# Designing a minibinder against very short patch repair endonuclease

The surface this binder covers lies near the C-terminus of its target, the bacterial very short patch repair endonuclease. It takes in one face of a helix, a short strand and the loops around them. The binder, a 66-residue miniprotein, meets it mainly with its third strand and second helix. All structures and changes in binding described here are predictions, not measurements.

Target sequence: MDVHDKETRSRNMKAIRSRDTRPELIVRKLLHRNGFRFRVSCGKLPGKPDIWMAKWNTVIFINGCFWHMHECEKFRLPDSRQDFWQKKLNSNRIRDRIKIEELRTLGIRVLTIWECALTGKGKLNDTILLTLFKTWLFSGQSESDIDSGGLTIRK

Starting binder: MKLDISKIKIEETEDGDIKIRQGENKNIKKLSKKEKKEIKSVMKNHPELAFVLKEILEEDEEEEKQ

Computed backbone of the complex, before any changes:
Amino acid sequence: MDVHDKETRSRNMKAIRSRDTRPELIVRKLLHRNGFRFRVSCGKLPGKPDIWMAKWNTVIFINGCFWHMHECEKFRLPDSRQDFWQKKLNSNRIRDRIKIEELRTLGIRVLTIWECALTGKGKLNDTILLTLFKTWLFSGQSESDIDSGGLTIRK
Amino acid sequence: MKLDISKIKIEETEDGDIKIRQGENKNIKKLSKKEKKEIKSVMKNHPELAFVLKEILEEDEEEEKQ
Repeated sequence: MDVHDKETRSRNMKAIRSRDTRPELIVRKLLHRNGFRFRVSCGKLPGKPDIWMAKWNTVIFINGCFWHMHECEKFRLPDSRQDFWQKKLNSNRIRDRIKIEELRTLGIRVLTIWECALTGKGKLNDTILLTLFKTWLFSGQSESDIDSGGLTIRK
Repeated sequence: MKLDISKIKIEETEDGDIKIRQGENKNIKKLSKKEKKEIKSVMKNHPELAFVLKEILEEDEEEEKQ
């Protein structure tokens, strides 16, 4: 029995407690209902993206806005230990950029979907989210983000 | 490049990124002739945006047929 089996079981327990509101499940349901095929938990790829779509040579990162320092209304540094948290979160953001660049160097397309687009006040409805996703997917472009403000296709 | 109409805003940033956002009156039912011309012009110059722009034009055509 390997470490992956234990990690999978732990992840399943968390899913039971927050099944209908988890960002990962929202995206998976959207893709599945619209006929897209994908694999989950791609540990072989840089950054261990949440979703791999082989037909489109595309990975999807589904990022929490706090942990990845997304500039939106969901992000706020904790009141205590601000030096620790700022260093920790900056390190995450730098690592995110490095992993995305590694993926792009391999010729893999990268989409980041931010939590603020999927839950809460700034949530995009499913029709809009799907349209933005398809716009980028069919554009052939290398990198993009979807957040509560919409779609950004990166240079 | 900049497209700023009721249903959609699209702009290119100084860094070369393209941002696509919902327009202020995203629930507006039909497009003006000016708006249709702007959409078609953007599609010619930016084929990577075709999917969203075609959907907007097709939605408008379906409403005209009803």

At the outset, binder Ile18 and Ile20 pair through backbone hydrogen bonds with target Ile153 and Leu151, while binder Phe51 and Val52 rest on the target helix. Every mutation is in the binder, and each variant is compared with the working design, the best one so far.

## Asp15Asn + Ile20Thr + Glu48Phe

Q: Predict the consequence of Asp15Asn + Ile20Thr + Glu48Phe for target engagement.

A: Probably far weaker engagement, with no reliable bound structure. Asp15 only grazes target Lys155, Ile20 lies against target Leu151, and Glu48 meets target Ser139. Threonine may be too polar beside the leucine, or phenylalanine too bulky beside the serine, but the effects cannot be separated.

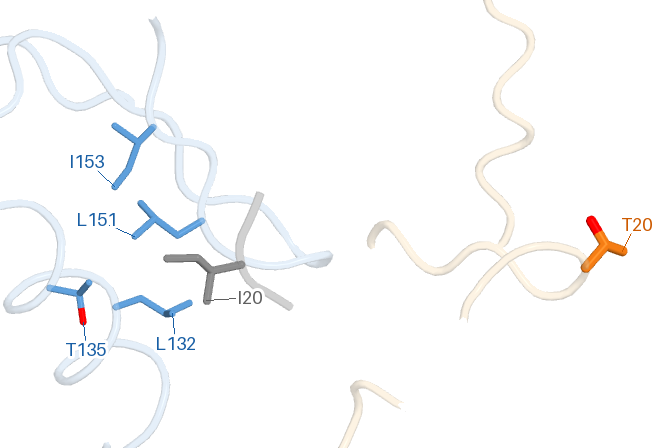
Ile20Thr laid onto the earlier design's pose near target Leu132, Thr135, Leu151 and Ile153, with the old side chain gray, the new one orange and target residues blue. Only one of the repeated predictions is pictured each time, with dashes for its possible hydrogen bonds; the discussion ignores those that don't recur across predictions.

## Asp17Asn + Ile20Val + Gln22Ile

Q: Might the Asp17Asn + Ile20Val + Gln22Ile variant be expected to bind the target more poorly?

A: No; it is predicted to bind better and becomes the working design. Gln22 reaches only target Ile128, whereas Ile22 also covers target Thr131 and Leu132. Val20 keeps the strand pairing and adds target Leu132, and binder Glu24 settles against target Ile128. Asn17 gives up a salt bridge to target Arg154 but still hydrogen-bonds to the backbone of target Lys155. Fuller coverage of the hydrophobic helix face plausibly explains the gain, though no mutation is isolated.

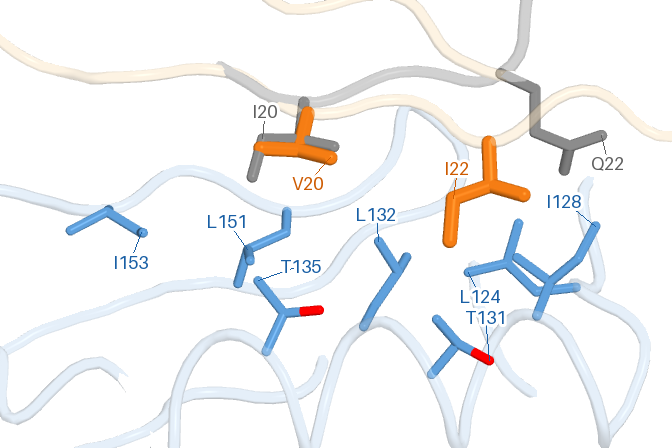
Ile20Val and Gln22Ile with target Ile128, Thr131, Leu132 and Leu151 among the surrounding residues.

## Ile22Val + Leu49Trp

Q: If we swap in Ile22Val + Leu49Trp, does the binder hold onto the target any differently?

A: Yes, its predicted hold is far weaker. The shorter Val22 no longer reaches target Thr131. Trp49 presses on target Thr135 and Ile153, which leucine only skims, and binder Glu48 loses target Ser139. The large ring may crowd the interface despite adding contact.

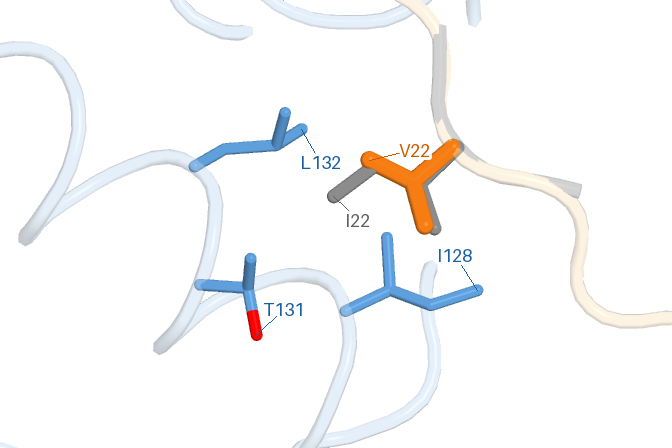
Ile22Val beside target Ile128, Thr131 and Leu132.

## Ile18Val + Glu24Asp

Q: Does Ile18Val + Glu24Asp improve predicted binding to the target?

A: No, it is roughly neutral and is not kept. Val18 preserves the hydrogen bond with target Ile153, which uses only backbone atoms. The shorter Asp24 draws back from target Ile128, while binder Glu48 gains a salt bridge to target Lys155. These changes may be minor or may cancel.

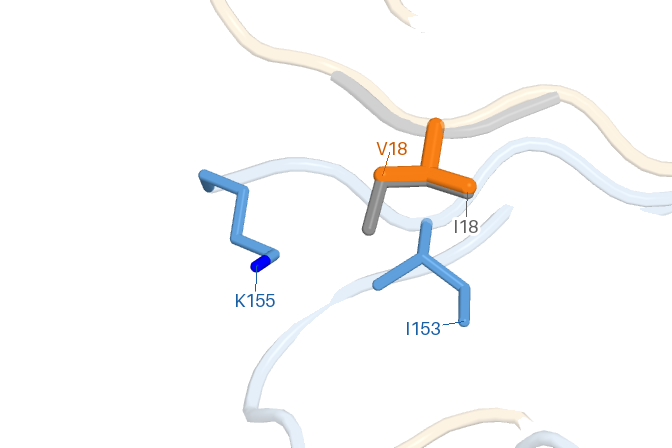
Ile18Val beside target Ile153 and Lys155.

## Gly16Phe + Glu24Val + Phe51Glu

Q: Predict the consequence of Gly16Phe + Glu24Val + Phe51Glu for target engagement.

A: Probably much weaker engagement, and the binder's position becomes uncertain. Phe51 normally lies across target Lys134, Thr135 and Phe138, so glutamate would put a charge where a nonpolar ring fits. New bulk at position 16 near target Lys155, or valine at 24 beside target Ile128, could also contribute.

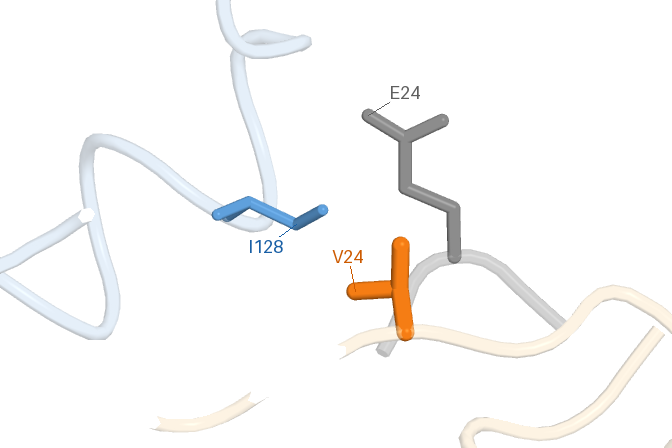
Glu24Val laid onto the earlier design's pose, next to target Ile128.

## Asn17His + Lys19Ser + Phe51Ile

Q: Might the Asn17His + Lys19Ser + Phe51Ile variant be expected to bind more poorly?

A: Yes, poorer binding is expected. Both His17 and Ser19 lose contact with target Thr152, while Ile51 reaches the same residues as phenylalanine. Binder Val20, Ile22 and Glu24 each lose a contact on the target helix. New contacts, including a salt bridge from binder Arg21 to target Asp147, apparently fail to compensate.

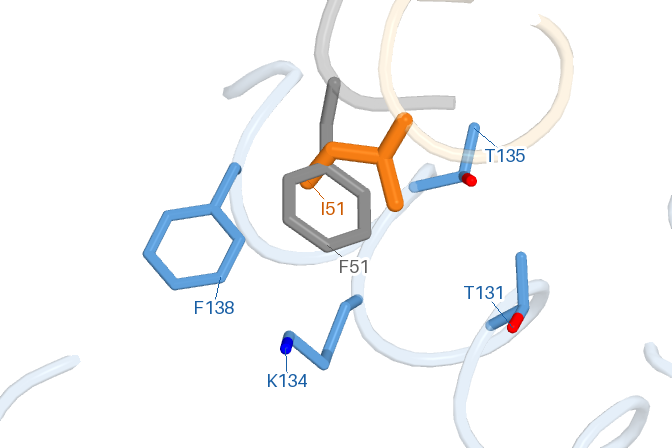
Phe51Ile with target Thr131, Lys134, Thr135 and Phe138.

## Leu49Tyr + Val52His

Q: With Leu49Tyr + Val52His swapped in, does the binder hold on any differently?

A: Yes, it is predicted to lose much of its hold, and no dependable complex emerges. Val52 sits against target Thr131 and Thr135, where histidine would be larger and more polar. Tyr49, like the earlier tryptophan, brings a ring toward target Thr135 and Ile153. Space there may be limited.

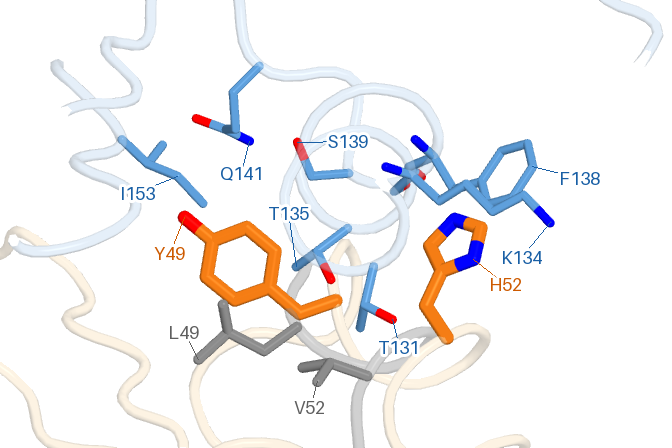
Val52His and Leu49Tyr laid onto the earlier design's pose, near target Thr131, Thr135 and Ile153.

## Gly16Ala + Phe51Tyr

Q: Does Gly16Ala + Phe51Tyr improve binding to the target?

A: No, the prediction is about level, so the working design stands. Tyr51 keeps the ring's contacts and adds target Thr131. Ala16 meets target Lys155, and binder Arg21 hydrogen-bonds to the backbone of target Gly149. The site seems to accept either aromatic ring, but the added contacts bring no evident gain.

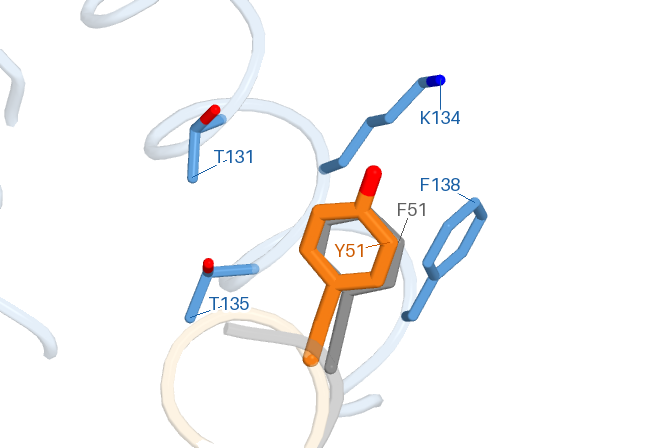
Phe51Tyr with target Thr131, Lys134, Thr135 and Phe138.

## Arg21Lys + Glu48Met

Q: Predict the consequence of Arg21Lys + Glu48Met for target engagement.

A: Probably no real change, and neither mutation is carried forward. Lys21 brushes target Gly149 just as arginine does. Met48 lies against target Ser139 and Gln141 like glutamate, suggesting that a long, flexible side chain can serve here without a charge.

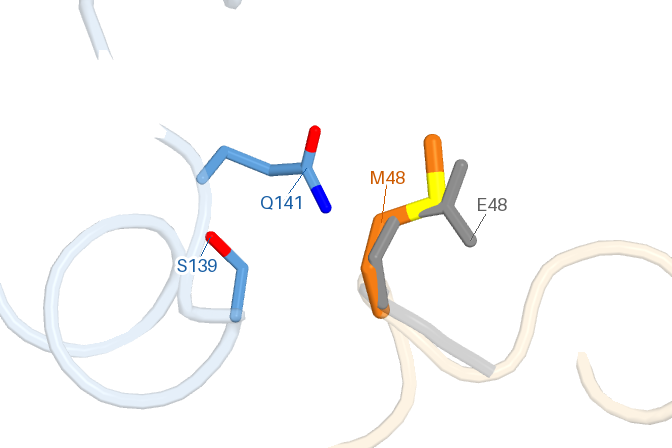
Glu48Met beside target Ser139 and Gln141.

## Asn17Ser + Glu24Lys

Q: Might the Asn17Ser + Glu24Lys variant be expected to bind more poorly?

A: No; predicted binding is similar, and the working design stays. Ser17 loses the hydrogen bond to target Lys155 and close contact with target Thr152 and Arg154. Lys24 only grazes target Ile128, while binder Glu55 gains a hydrogen bond to target Thr131. The lost contacts therefore look dispensable in this combination.

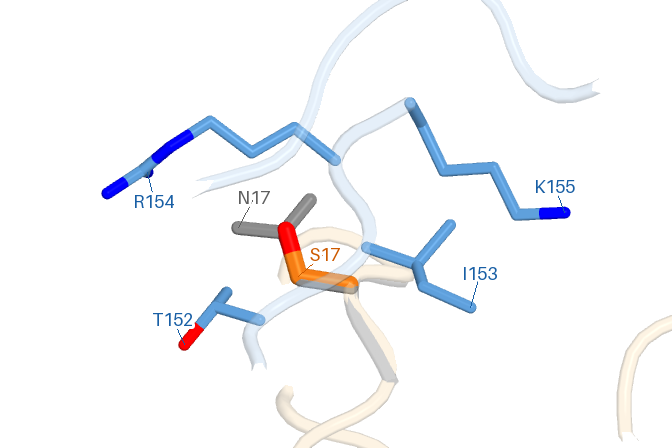
Asn17Ser near target Thr152, Ile153, Arg154 and Lys155.

## Asn17Asp + Phe51Val + Val52Ser

Q: If we swap in Asn17Asp + Phe51Val + Val52Ser, does the binder's hold change?

A: Yes, the modelled hold is far poorer, with no trustworthy placement on the target. Aspartate at 17 is compatible with the starting complex, so suspicion falls on the other two mutations. Both remove nonpolar surface from side chains that cover target Thr135 and its helix neighbors.

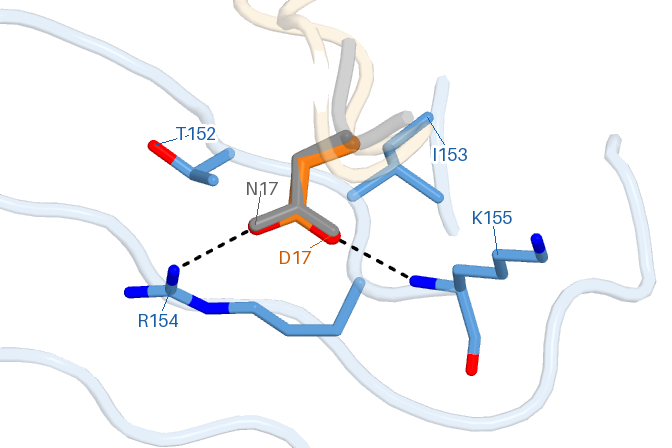
Asn17Asp near target Thr152, Ile153, Arg154 and Lys155.

## Asn17Ala + Ile18Met + Phe51Leu

Q: Does Asn17Ala + Ile18Met + Phe51Leu improve binding to the target?

A: No, it makes predicted binding much worse and leaves the bound arrangement unresolved. Alanine cannot form asparagine's side-chain hydrogen bond to target Lys155, and methionine alters a residue paired with target Ile153. Leucine lacks the flat ring that meets target Phi138's side chain, a plausible but unisolated cause.

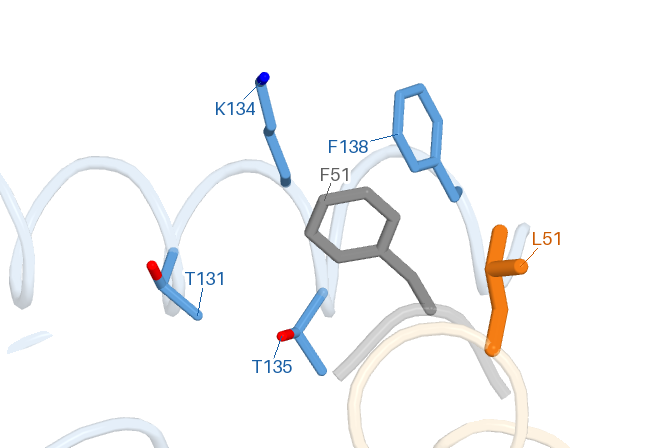
Phe51Leu with target Thr131, Lys134, Thr135 and Phe138.

## Asp15Leu + Arg21Gln + Glu48Asp

Q: Predict the consequence of Asp15Leu + Arg21Gln + Glu48Asp for target engagement.

A: Probably far weaker engagement, without a convincing docked structure. Asp48 may be too short to follow glutamate toward target Ser139 and Gln141. Asp15 and Arg21 make only glancing contact with target Lys155 and Gly149, so the contacts do not explain so large a loss.

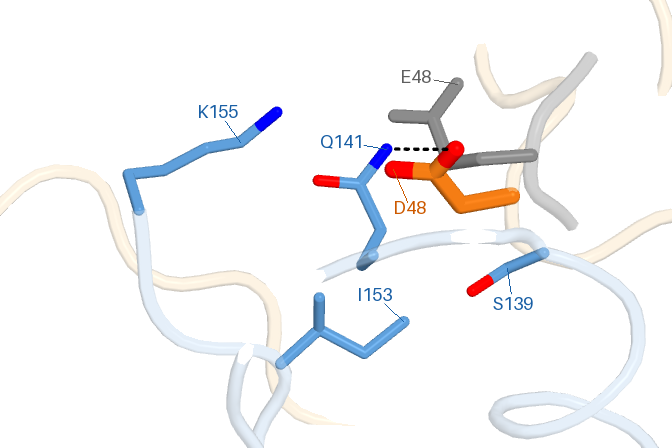
Glu48Asp near target Ser139, Gln141, Ile153 and Lys155.

## Asp15Glu + Val20Phe + Glu48Pro

Q: Might the Asp15Glu + Val20Phe + Glu48Pro variant be expected to bind more poorly?

A: Yes, much poorer binding is expected, and how it would sit is unclear. Val20 fits against target Leu132 and Leu151, where phenylalanine could obstruct strand pairing. Proline would constrain the loop that meets target Ser139 and Gln141. Glu15 is chemically the mildest change, though it cannot be cleared.

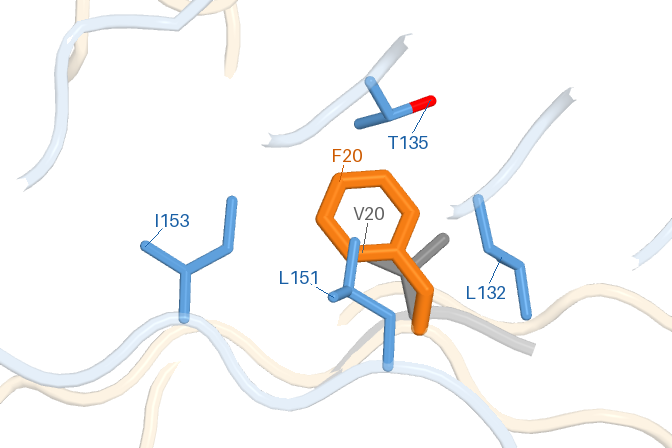
Val20Phe with target Leu132, Thr135, Leu151 and Ile153.

## Ile18Phe + Ile22Pro + Phe51Tyr

Q: If we swap in Ile18Phe + Ile22Pro + Phe51Tyr, does the binder hold on differently?

A: Yes, it is predicted to lose hold. Pro22 keeps target Ile128 but gives up target Thr131 and Leu132. Binder Lys19 and Glu24 also lose target Thr152 and Ile128, respectively. Phe18 retains the backbone pairing, and Tyr51, tolerated earlier, keeps the ring's contacts, making proline the likeliest cause.

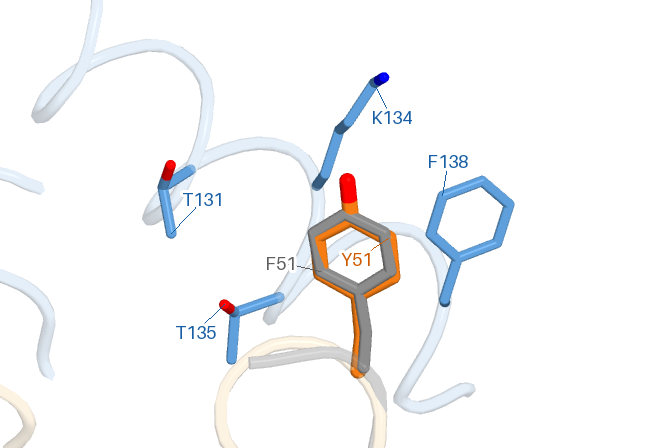
Phe51Tyr with target Thr131, Lys134, Thr135 and Phe138.

## Asn17Tyr + Lys19Glu + Phe51Asp

Q: Does Asn17Tyr + Lys19Glu + Phe51Asp improve binding to the target?

A: No, predicted binding is far worse, and the complex cannot be modelled with confidence. Aspartate replaces the ring at target Phe138 with a small charged group, echoing the earlier glutamate. Tyr17 adds bulk by target Arg154 and Glu19 reverses a charge by target Thr152, so the blame may be shared.

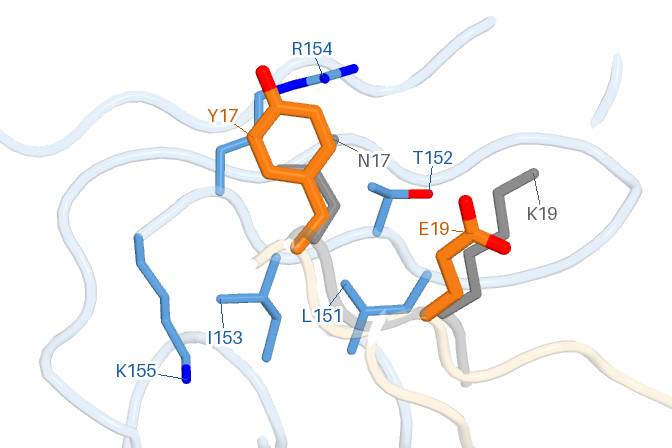
Asn17Tyr and Lys19Glu along target Leu151, Thr152, Ile153, Arg154 and Lys155.

## Ile18Leu + Gly23Ala

Q: Predict the consequence of Ile18Leu + Gly23Ala for target engagement.

A: Probably stronger engagement, and this becomes the working design. Leu18 keeps the backbone bond to target Ile153 and adds contact with target Lys155. Ala23, like glycine, only skims target Ile128, though it might stiffen its loop. Binder Arg21 closes on target Gly149, while binder Val20 loses side-chain contact with target Leu151. Binder Glu48 forms a salt bridge with target Lys155, and binder Glu55 a hydrogen bond with target Thr131. Each of those two bonds also appears in a neutral variant, so neither is likely to explain the gain alone.

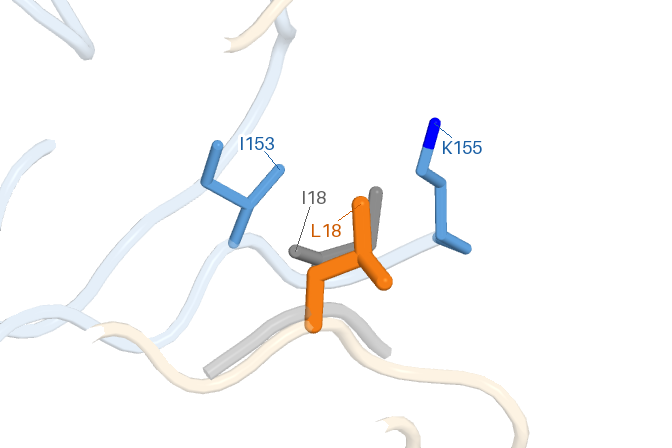
Ile18Leu beside target Ile153 and Lys155.

## What this target wants from a binder

The best design overall carries Asp17Asn + Ile18Leu + Ile20Val + Gln22Ile + Gly23Ala. It is predicted to bind far better than the starting binder, with a confidently modelled interface.

Final binder: MKLDISKIKIEETEDGNLKVRIAENKNIKKLSKKEKKEIKSVMKNHPELAFVLKEILEEDEEEEKQ

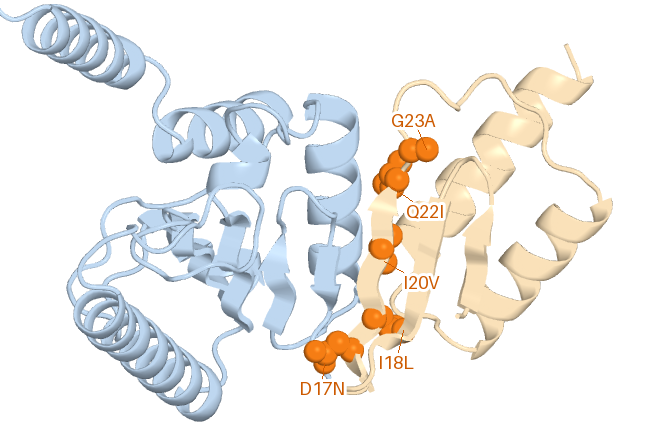
The final complex, with the target pale blue, the binder pale orange and side chains that differ from the start shown as orange spheres.

The predictions favor a binder strand whose positions 18 and 20 pair with the backbone of target Ile153 and Leu151. Leucine at 18 also reaches target Lys155, while valine at 20 and isoleucine at 22 together cover target Ile128, Thr131 and Leu132. On the binder helix, they favor phenylalanine or tyrosine at 51 against target Lys134, Thr135 and Phe138, with a compact valine at 52.

The edges look more forgiving. Asparagine or serine serves at binder position 17, glutamate or methionine at 48, and either charge at 24.

The predictions argue against losing the ring at 51, putting threonine or phenylalanine at 20, shortening the side chain at 22, placing large rings at 49, or making 52 polar. Each of these changes comes with other mutations, so they are cautions rather than isolated effects.